The surface our binder had to cover is a shallow patch on the target's helices: greasy in the middle, ringed with positive charge, with a short loop at one edge. It belongs to CasB, a subunit of the CRISPR Cascade complex, here from Nocardiopsaceae, and the chain we worked with may be only one domain of it. Cascade is the RNA-guided machinery some bacteria use to recognize foreign DNA.

The target chain reads: MTQPPTNESRTDLETAVGAAVDRRVGSLQGGYIADTSSAVSALAQLRGGAGKLPHDTPELWGLTCDIADYTRPGWSEEDEKQADTAVHIALTLYALHQQSHREHRMHQRPSRNNGRPRNHDVGRAVRALMSGPEIDEPLRQRLVQAGKATSVATLAFRLRGIVQLLRRDAIPLDYGLLADHLFMWQRPGGRGRVRAAWGRGFTAHRPAPSGDPADTDSDAETEADSESAHPTK

The binder was a nanobody, numbered straight along its chain, and it began as: EVKLVESGGGLVQPGGSLRLSCAASGSILYFLKIGWYRQTPGKQRDLVADIDFFDGINYGDSVKGRFTISRDNTKNTVYLQMNSLKPEDTAVYYCYGPLDPDTEYWGQGTQVTVSS

Modelled complex:
């Protein structure tokens, strides 16, 4: 007796997970940059789960999101399981990404330039790892292999490798968007949609001529002035 | 502006081979998918082969096993190796690269003629 979701219903379903992750990551990020003991401790524990699934790390279940934050009445057991998996992977990868970055936000929401959203998706982030106009084929292959994953476990493992590189180079990612993509990926027809989004993100990125990661600097400058309730550098 | 330029067409006998090239004026990886369509007079363009950003390849049913698509990302070129050519393969071959649902790029076309 299940109703097929409407187009609006599917949109709400696909964004609820990302909204919850964005709120939780935002709180953890603010606390981490402010050096609060609770945020530092939570992130240290969450890092151990990066690249793994929820059932492999039951000790982390209390550190992610409350289930009520991203589930809705009428969701199936499968919907909830897929959302739990997406939330867990996104939060643990964020914890890995933010490690040792006390002055920079590794989670950043999309910005708008000339009316077009500028997403910090996995594809754009991988392209940002590359200096200049030339394509680093080994790095592109990491994105290709993540896009070819046939299980969410393999995807999580491959994403962990990418996130380690993003952490090294301080390249931000939108972890709310990542959670929505991880949820979408597990649903019928979702793999193709996620691959298309990551491919477009990769191809839309334009590196600075001097090799400076200008996208990161531009976004940080615009974002930092208006959003900081606790000014840290 | 990105341009797609085909080359390598010509006249060949049945059973012969040709290699088509499509050079992009910018990075060929800006296309989520790039490949080849062909058209005979009075008919619609038919898919021959394409390759996507994630290296996924599709072939039209009539060319599977005989044609091979490949892409050289450093030369920004996609290739179509056509073996065991038949008279039915006679057509204008177009390089095709969609960027998004509203934006498509087509080359000028190159004639392939297979006749005894």
């Amino acid at each position: 007796m299940t109703q097929p979701p409407t187009n609006e219903s599917r949109t709400d379903l696909e964004t609820a997970v990302g909204a919850a992750v964005d709120r939780r990551v935002g709180s953890l990020q603010g606390g981490y940059i402010a050096d609060t003991s609770s945020a530092v401790s939570a992130l240290a524990q969450l890092r151990g789960g990066a690249g793994k699934l929820p059932h492999d790390t039951p000790e982390l279940w209390g550190l992610t999101c409350d289930i009520a934050d991203y589930t809705r009445p009428g969701w199936s057991e499968e919907d909830e399981k897929q959302a739990d998996t997406a939330v867990h992977i996104a939060l643990t990868l964020y914890a890995l990404h933010q490690q040792s970055h006390r002055e920079h936000r590794m989670h950043q929401r999309p910005s708008r330039n000339n009316g077009r959203p500028r997403n910090h998706d996995v594809g754009r982030a991988v392209r940002a790892l590359m200096s200049g106009p030339e394509i680093d084929e080994p790095l592109r292959q990491r994105l290709v292999q993540a896009g070819k994953a046939t299980s969410v476990a393999t995807l999580a493992f491959r994403l962990r490798g990418i996130v380690q590189l993003l952490r090294r180079d301080a390249i931000p990612l939108d972890y709310g968007l990542l959670a929505d993509h991880l949820f979408m990926w597990q649903r019928p027809g979702g793999r193709g949609r996620v691959r298309a989004a990551w491919g477009r993100g990769f191809t839309a990125h334009r590196p600075a001529p001097s090799g400076d990661p200008a996208d990161t600097d531009s976004d940080a400058e615009t974002e930092a002035d208006s959003e900081s309730a606790h000014p840290t550098k | 502006e990105v341009k797609l330029v085909e080359s390598g067409g010509g006249l060949v006998q049945p059973g012969g081979s040709l290699r088509l090239s499509c050079a992009a004026s910018g990075s060929i990886l800006y296309f989520l998918k790039i490949g080849w369509y062909r058209q005979t007079p009075g008919k619609q363009r038919d898919l021959v082969a394409d390759i996507d950003f994630f290296d996924g390849i599709n072939y039209g049913d009539s060319v599977k096993g005989r044609f091979t698509i490949s892409r050289d990302n450093t030369k920004n070129t996609v290739y179509l190796q056509m073996n065991s050519l038949k008279p039915e393969d006679t057509a204008v071959y177009y390089c095709y690269g969609p960027l998004d649902p509203d934006t498509e790029y087509w080359g000028q076309g190159t004639q392939v003629t297979v006749s005894s």

Every structure here, and every verdict on binding, came out of a computer model and not out of a laboratory, so please hear each one as a forecast.

In the starting model, the binder's first loop laid Leu29 on the target's Ile135 and Arg140, Tyr30 on Thr203 and Arg206, and Leu32 on Gly199 and Arg200. The second loop brought Phe53, Phe54 and Asp55. The third reached Arg200 through the backbone of Leu99. At each step, changes were made to the best design so far, which I'll call the baseline. Try guessing each outcome before I give it.

The first step was Y30F/L32V/F54L. Tyr30 had packed on the target's Thr203 and Arg206 and hydrogen-bonded to Arg206; Leu32 had rested on Gly199 and Arg200; Phe54 had filled a groove made by Leu143, Val144, Gly147 and Arg195. The predicted outcome of Y30F/L32V/F54L was a loss of binding to the target, so the baseline stayed. The model could not settle the new side chains in place. One plausible reason is lost bulk, since valine and leucine are smaller than what they replaced.

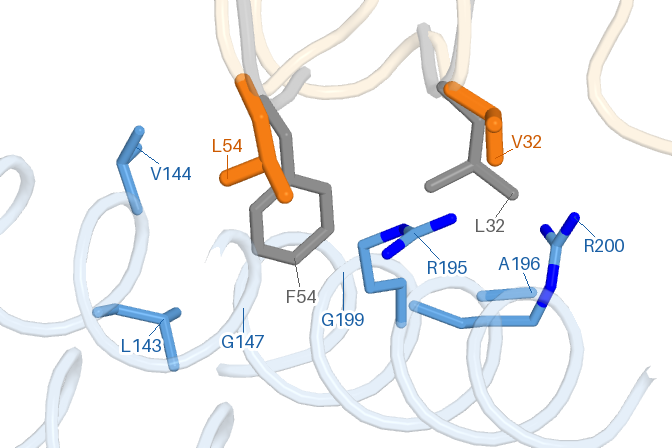
F54L and L32V, old side chains gray and new ones orange, near the target's Leu143, Val144, Arg195 and Arg200 in blue. In every panel, a dashed line is a polar contact in that particular model; the description keeps to bonds found in a majority of the models.

The second step was L29I/L99I. Leu29 had packed on the target's Ile135 and Arg140, while Leu99 had offered a backbone hydrogen bond to Arg200. Versus the baseline, L29I/L99I was predicted to bind worse, and the baseline stood. Neither isoleucine received a dependable placement. The swaps barely alter size or polarity, so the contacts don't tell us why.

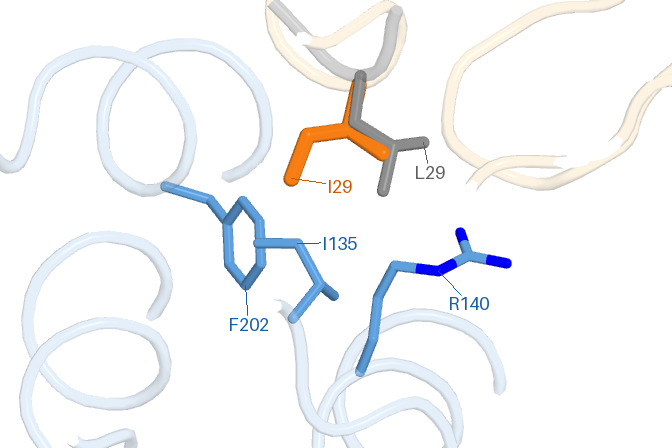
L29I, near the target's Ile135, Arg140 and Phe202.

Next came F53W/F54L. Phe53 had been a busy residue, packing on the target's Arg140, Leu143, Gly199 and Phe202, with its backbone hydrogen-bonded to Arg140. Phe54 still sat in its groove beside Leu143, Val144, Gly147 and Arg195. Given F53W/F54L, the model expected binding that was diminished, and the baseline was kept. The new contacts could not be placed reliably. Perhaps tryptophan was too large for a space that suited phenylalanine, though F54L may have done the harm.

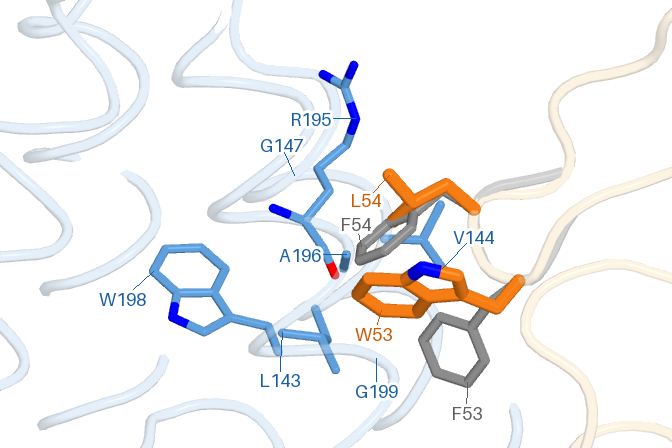
F53W and F54L, near the target's Leu143, Val144, Arg195 and Trp198.

The fourth step was Y30Q/F53H, touching Tyr30, with its packing on Thr203 and Arg206 and its hydrogen bond to Arg206, and again Phe53, over Arg140, Leu143, Gly199 and Phe202. Predicted binding strength for the Y30Q/F53H variant seemed lower than for the baseline, which carried on unchanged. Neither new side chain settled. Histidine is smaller and more polar than phenylalanine, which may suit it poorly to the greasy contacts with Leu143 and Phe202.

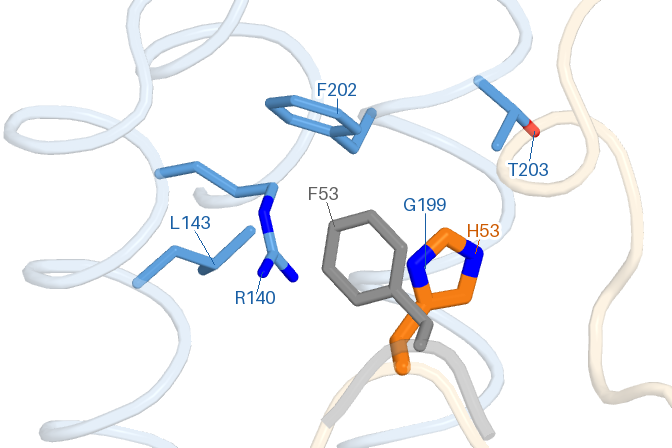
F53H, near the target's Arg140, Leu143, Gly199, Phe202 and Thr203.

The fifth step, N58K/P101Q, went to two residues with no steady contact with the target, one in the second loop and one in the third. Predicted affinity following N58K/P101Q turned out higher, and this variant became the baseline. Yet the new residues made no steady contact either. The binder shifted, and some contacts disappeared: Tyr30 with Thr203, Phe53 with Gly199, and the salt bridge from Asp55 to Arg140. The contacts do not explain the gain.

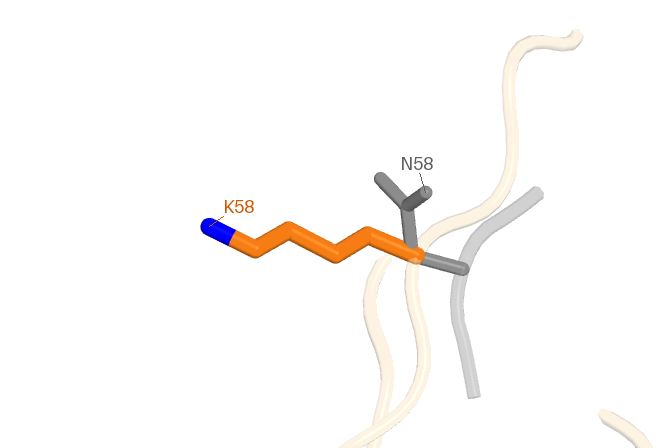
N58K, with no target residue close enough to be drawn.

Sixth was D55E/G56S. In the new baseline, Asp55 only grazed the target's Arg140, Gln141 and Val144, and Gly56 touched nothing steadily. Judged against the baseline, the D55E/G56S variant's predicted hold on the target was neither firmer nor looser, so it was not carried forward. Glu55 did gain a hydrogen bond to Gln141, packing on Val144 and a salt bridge with Lys148, plausibly because glutamate is one carbon longer. Phe53 also picked up Thr203, and Phe54 picked up Gly199. Why all this bought nothing overall is unclear.

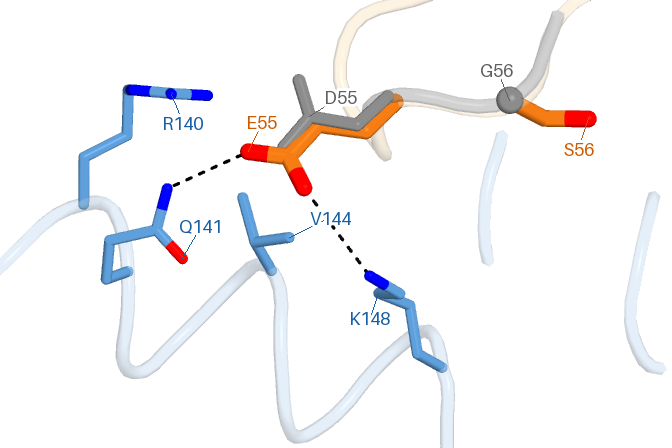
D55E and G56S, near the target's Arg140, Gln141, Val144 and Lys148.

The seventh step was L29I/Y30G. Leu29 was packing on Ile135 and Arg140, and Tyr30 was hydrogen-bonded to Arg206. The predicted outcome of L29I/Y30G was a loss of binding to the target, and the baseline remained. The binder shifted, Ile29 kept Arg140 but not Ile135, and Gly30 merely brushed Thr203. Losing both contacts at once may have cost more than the loop could spare.

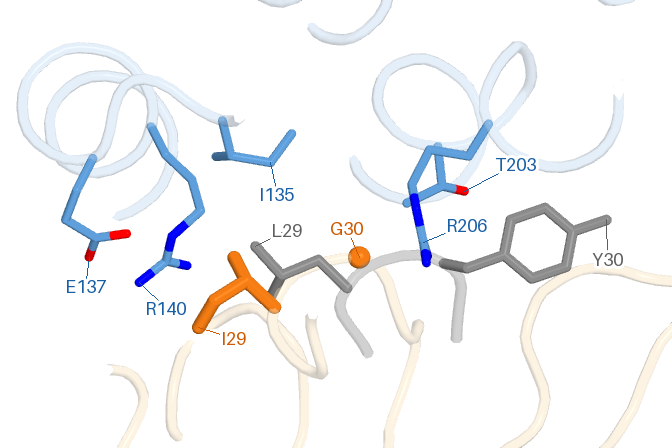
L29I and Y30G, near the target's Ile135, Glu137, Arg140, Thr203 and Arg206.

Eighth, Y30G/D52E/L99K. Tyr30 still held Arg206 by its hydrogen bond, while Asp52 and Leu99 had no steady contact with the target. Versus the baseline, Y30G/D52E/L99K was predicted to bind better, and it became the new baseline. Gly30 now lightly touched Ile135, Phe202 and Thr203, Glu52 touched nothing steadily, and Lys99 brushed Thr203. The binder shifted again, bringing Asp100 onto Thr203. These modest contacts don't account for the gain, and we can't say which change earned it.

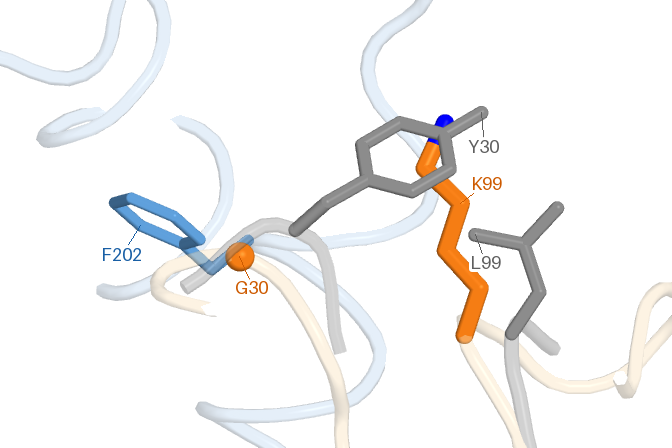
Y30G and L99K, near the target's Phe202, with the old binder laid onto the new pose.

The ninth step was F31H/K99N, at two residues that each lightly touched the target's Thr203. Given F31H/K99N, the model expected binding that was diminished, and the baseline stayed. Neither His31 nor Asn99 kept a steady contact. Asp55 gained packing on Val144, but Leu32 came away from Thr203. A weakened grip around Thr203 is the likeliest reading.

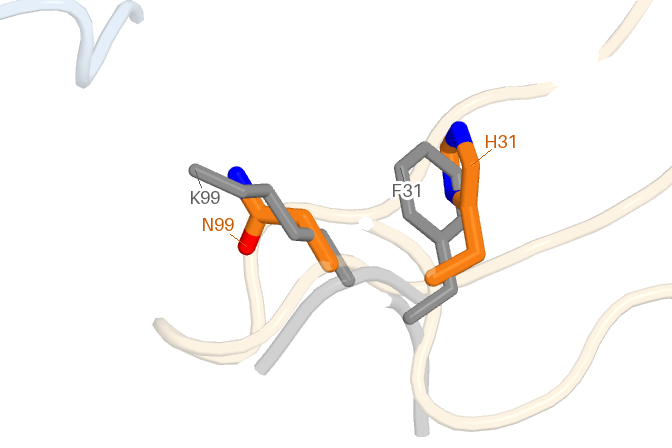
K99N and F31H, with the old binder laid onto the new pose and no target residue close enough to be drawn.

Tenth was L29V/G30S/F54I. Leu29 lay on Ile135 and Arg140, Gly30 skimmed Ile135, Phe202 and Thr203, and Phe54 held its groove between Leu143, Val144, Gly147 and Arg195. Predicted binding strength for the L29V/G30S/F54I variant seemed far lower than for the baseline, which was retained. None of the three could be placed with any certainty. Isoleucine lacks phenylalanine's broad aromatic ring, which may have left the groove underfilled.

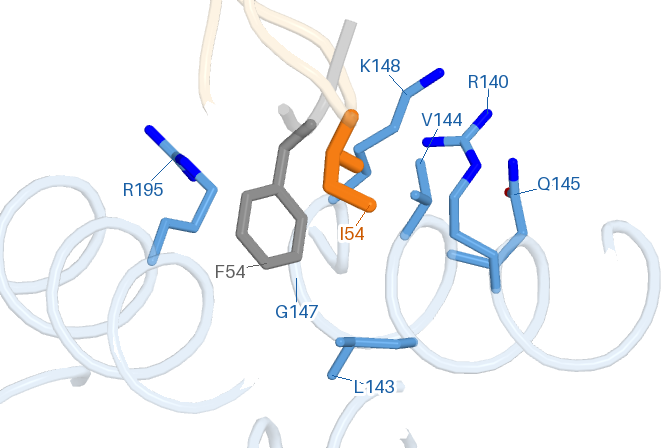
F54I, near the target's Leu143, Val144, Gly147, Lys148 and Arg195.

The eleventh step was L29I/L32F. Leu29 was on Ile135 and Arg140; Leu32 was on Gly199, Arg200 and Thr203. Predicted affinity following L29I/L32F turned out much lower, and the baseline held. Neither residue found a trustworthy position. Phenylalanine is bulkier than leucine, and the space over Gly199 may not have had room for it.

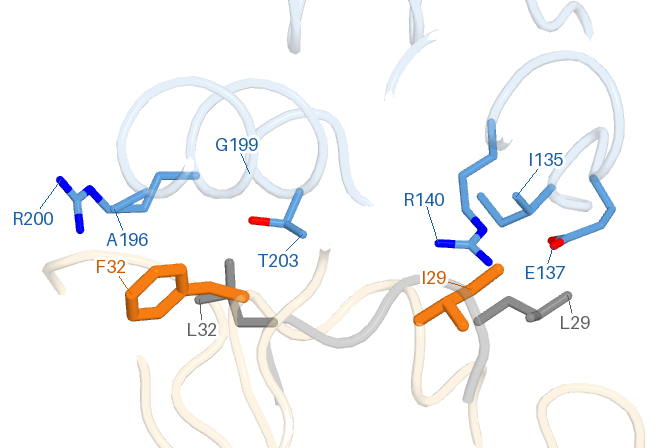
L29I and L32F, near the target's Ile135, Arg140, Gly199, Arg200 and Thr203.

Twelfth, L29I/D55E. Leu29 was again packing on Ile135 and Arg140, while Asp55 only skimmed Val144 and Lys148. Judged against the baseline, the L29I/D55E variant's predicted hold on the target was firmer, and it became the baseline. Ile29 touched Glu137 as well as Ile135 and Arg140. Glu55 hydrogen-bonded to Gln141, packed on Val144 and formed a salt bridge with Lys148. That pairing of opposite charges may have helped, but the two changes weren't separated.

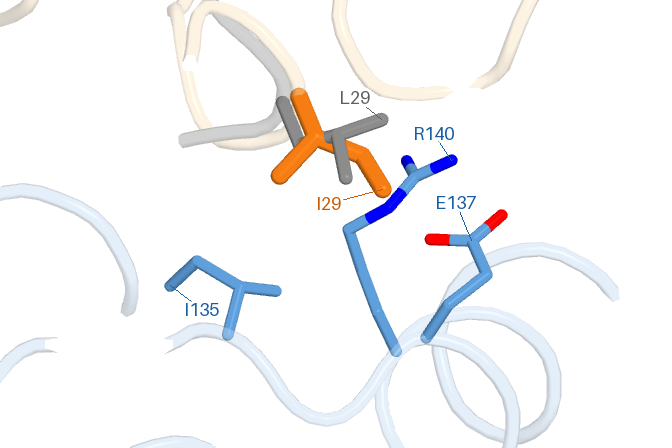
L29I, near the target's Ile135, Glu137 and Arg140.

Thirteenth, I29V/F53Y. Ile29 had its contacts with Ile135, Glu137 and Arg140; Phe53 had its backbone bond to Arg140 and its packing on Arg140, Leu143, Gly199 and Phe202. The predicted outcome of I29V/F53Y was a large loss of binding to the target, so the baseline stayed. Neither new side chain had a reliable placement. Tyrosine adds a polar hydroxyl, which may have sat badly in a largely greasy contact.

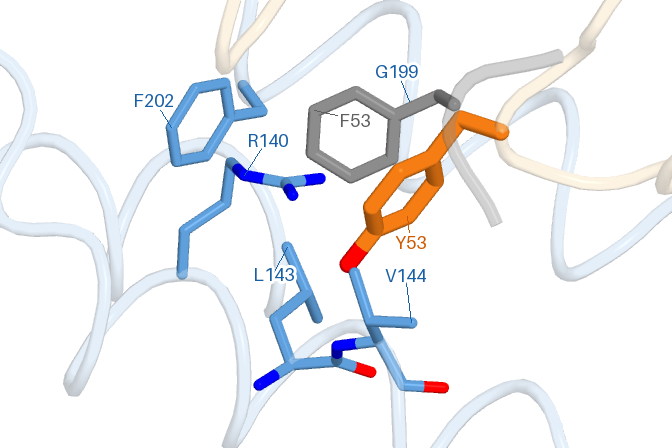
F53Y, near the target's Arg140, Leu143, Val144, Gly199 and Phe202.

Fourteenth, I29P/F54Y/K99D. Ile29 was on Ile135, Glu137 and Arg140; Phe54 was on Leu143, Val144, Gly147, Arg195 and now Trp198; Lys99 brushed Thr203. Versus the baseline, I29P/F54Y/K99D was predicted to bind far worse, and the baseline was kept. The binder shifted. Pro29 just grazed Ala204, and Asp99 just grazed Arg200. Tyr54 kept Val144, Gly147 and Arg195, and its side chain hydrogen-bonded to the backbone of Arg195 and Gly199. Leu32 traded Thr203 for Ala196, Phe53 gained Thr203, and Glu55 gained a salt bridge with Arg195 but lost Gln141 and Val144. The new polar contacts apparently didn't repay the lost packing.

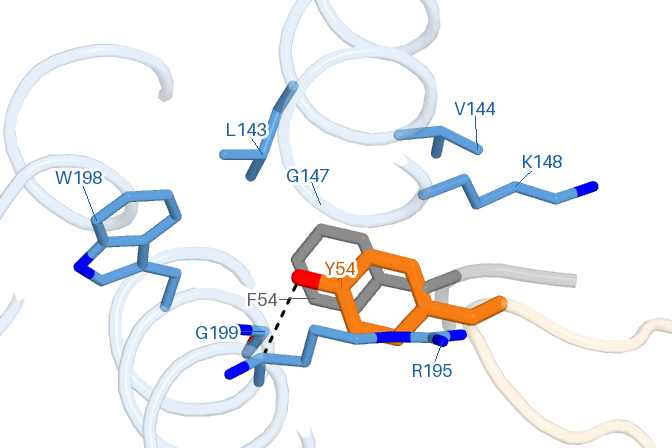
F54Y, near the target's Leu143, Val144, Arg195, Trp198 and Gly199.

Fifteenth, L32P/E55A. Leu32 was packing on Gly199, Arg200 and Thr203, and Glu55 had its hydrogen bond to Gln141, its packing on Val144 and its salt bridge with Lys148. Given L32P/E55A, the model expected binding that was greatly diminished, and the baseline stood. Neither replacement was placed with confidence. Alanine carries no charge to answer Lys148, which may be part of the cost.

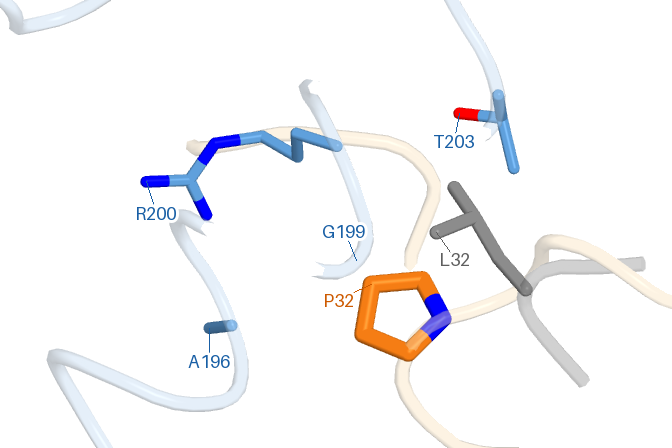
L32P, near the target's Ala196, Gly199, Arg200 and Thr203.

Sixteenth, G30L/F31L/F54Y. Gly30 grazed Phe202 and Thr203, Phe31 grazed Thr203, and Phe54 filled its groove from Leu143 to Trp198. Predicted binding strength for the G30L/F31L/F54Y variant seemed far lower than for the baseline, which stayed put. No clear contacts emerged for the three. Tyrosine's hydroxyl may again have been unwelcome beside greasy neighbors, though the leucines could equally be to blame.

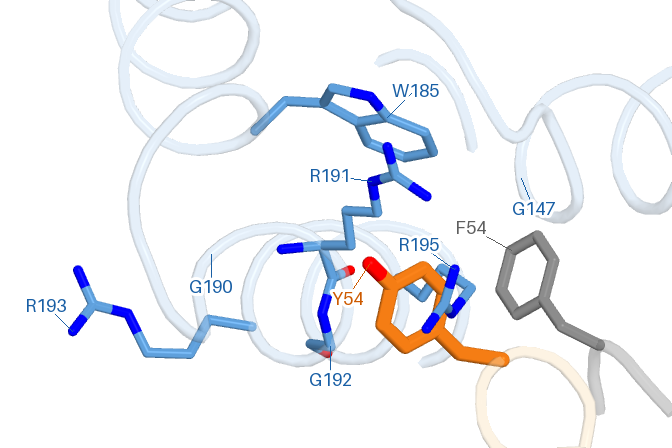
F54Y, near the target's Gly147, Trp185, Arg191, Arg193 and Arg195.

Seventeenth, G56S/P98Q, at two residues without steady contacts. Predicted affinity following G56S/P98Q turned out higher, and this variant became the baseline. Ser56 and Gln98 still touched nothing steadily. What did change was that the binder's Arg71 no longer sat close to the target's Arg140; easing that repulsion between like charges may have helped.

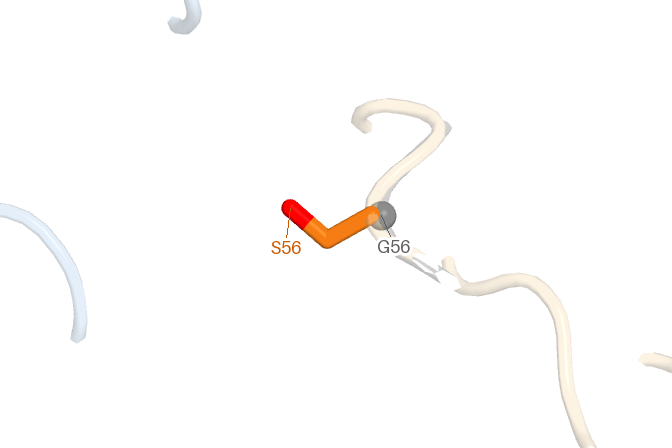
G56S, with no target residue close enough to be drawn.

That was the last step, so its variant was the overall best, predicted to bind far better than the starting design: EVKLVESGGGLVQPGGSLRLSCAASGSIIGFLKIGWYRQTPGKQRDLVADIEFFESIKYGDSVKGRFTISRDNTKNTVYLQMNSLKPEDTAVYYCYGQKDQDTEYWGQGTQVTVSS

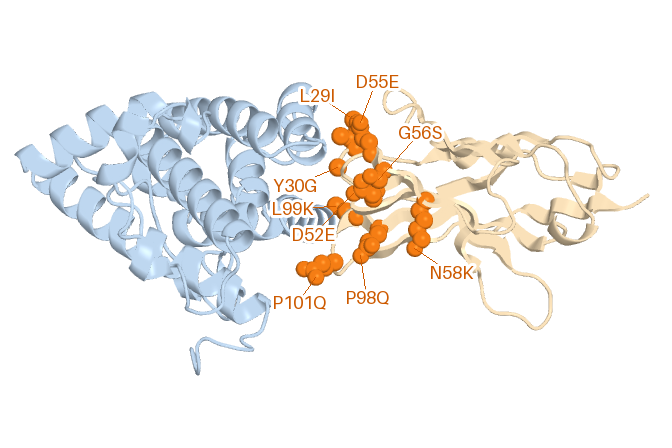
The whole final complex, target pale blue and binder pale orange, with side chains that differ from the start as orange spheres.

So what does this target want from a binder? The predictions favor a greasy center with a negative charge beside it. Phe53 and Phe54 carry that center, over Leu143, Val144, Gly199, Phe202 and Trp198. Every replacement tried at either one came in a losing set, whether larger, smaller or more polar, so the advice is to keep both phenylalanines. Leucine is favored at 32, against Gly199 and Thr203; valine, phenylalanine and proline all appeared in losing sets. Position 29 wants a medium-sized greasy side chain over Ile135 and Arg140. Isoleucine worked alongside D55E but not in its other pairings, and valine and proline never appeared in a winner.

At 55, glutamate is favored for reaching Lys148 and Gln141, though its value was never isolated. Glycine at 30 and lysine at 99 arrived together in a gain, so neither can claim it alone. In the third loop, Asp100 rests on Thr203 and Gln101 on Arg200. The predictions advise against polar groups in the greasy center, against proline at 29 or 32, and against giving up the charge at 55. And since some gains came from residues that touch nothing, contacts alone don't tell the whole story.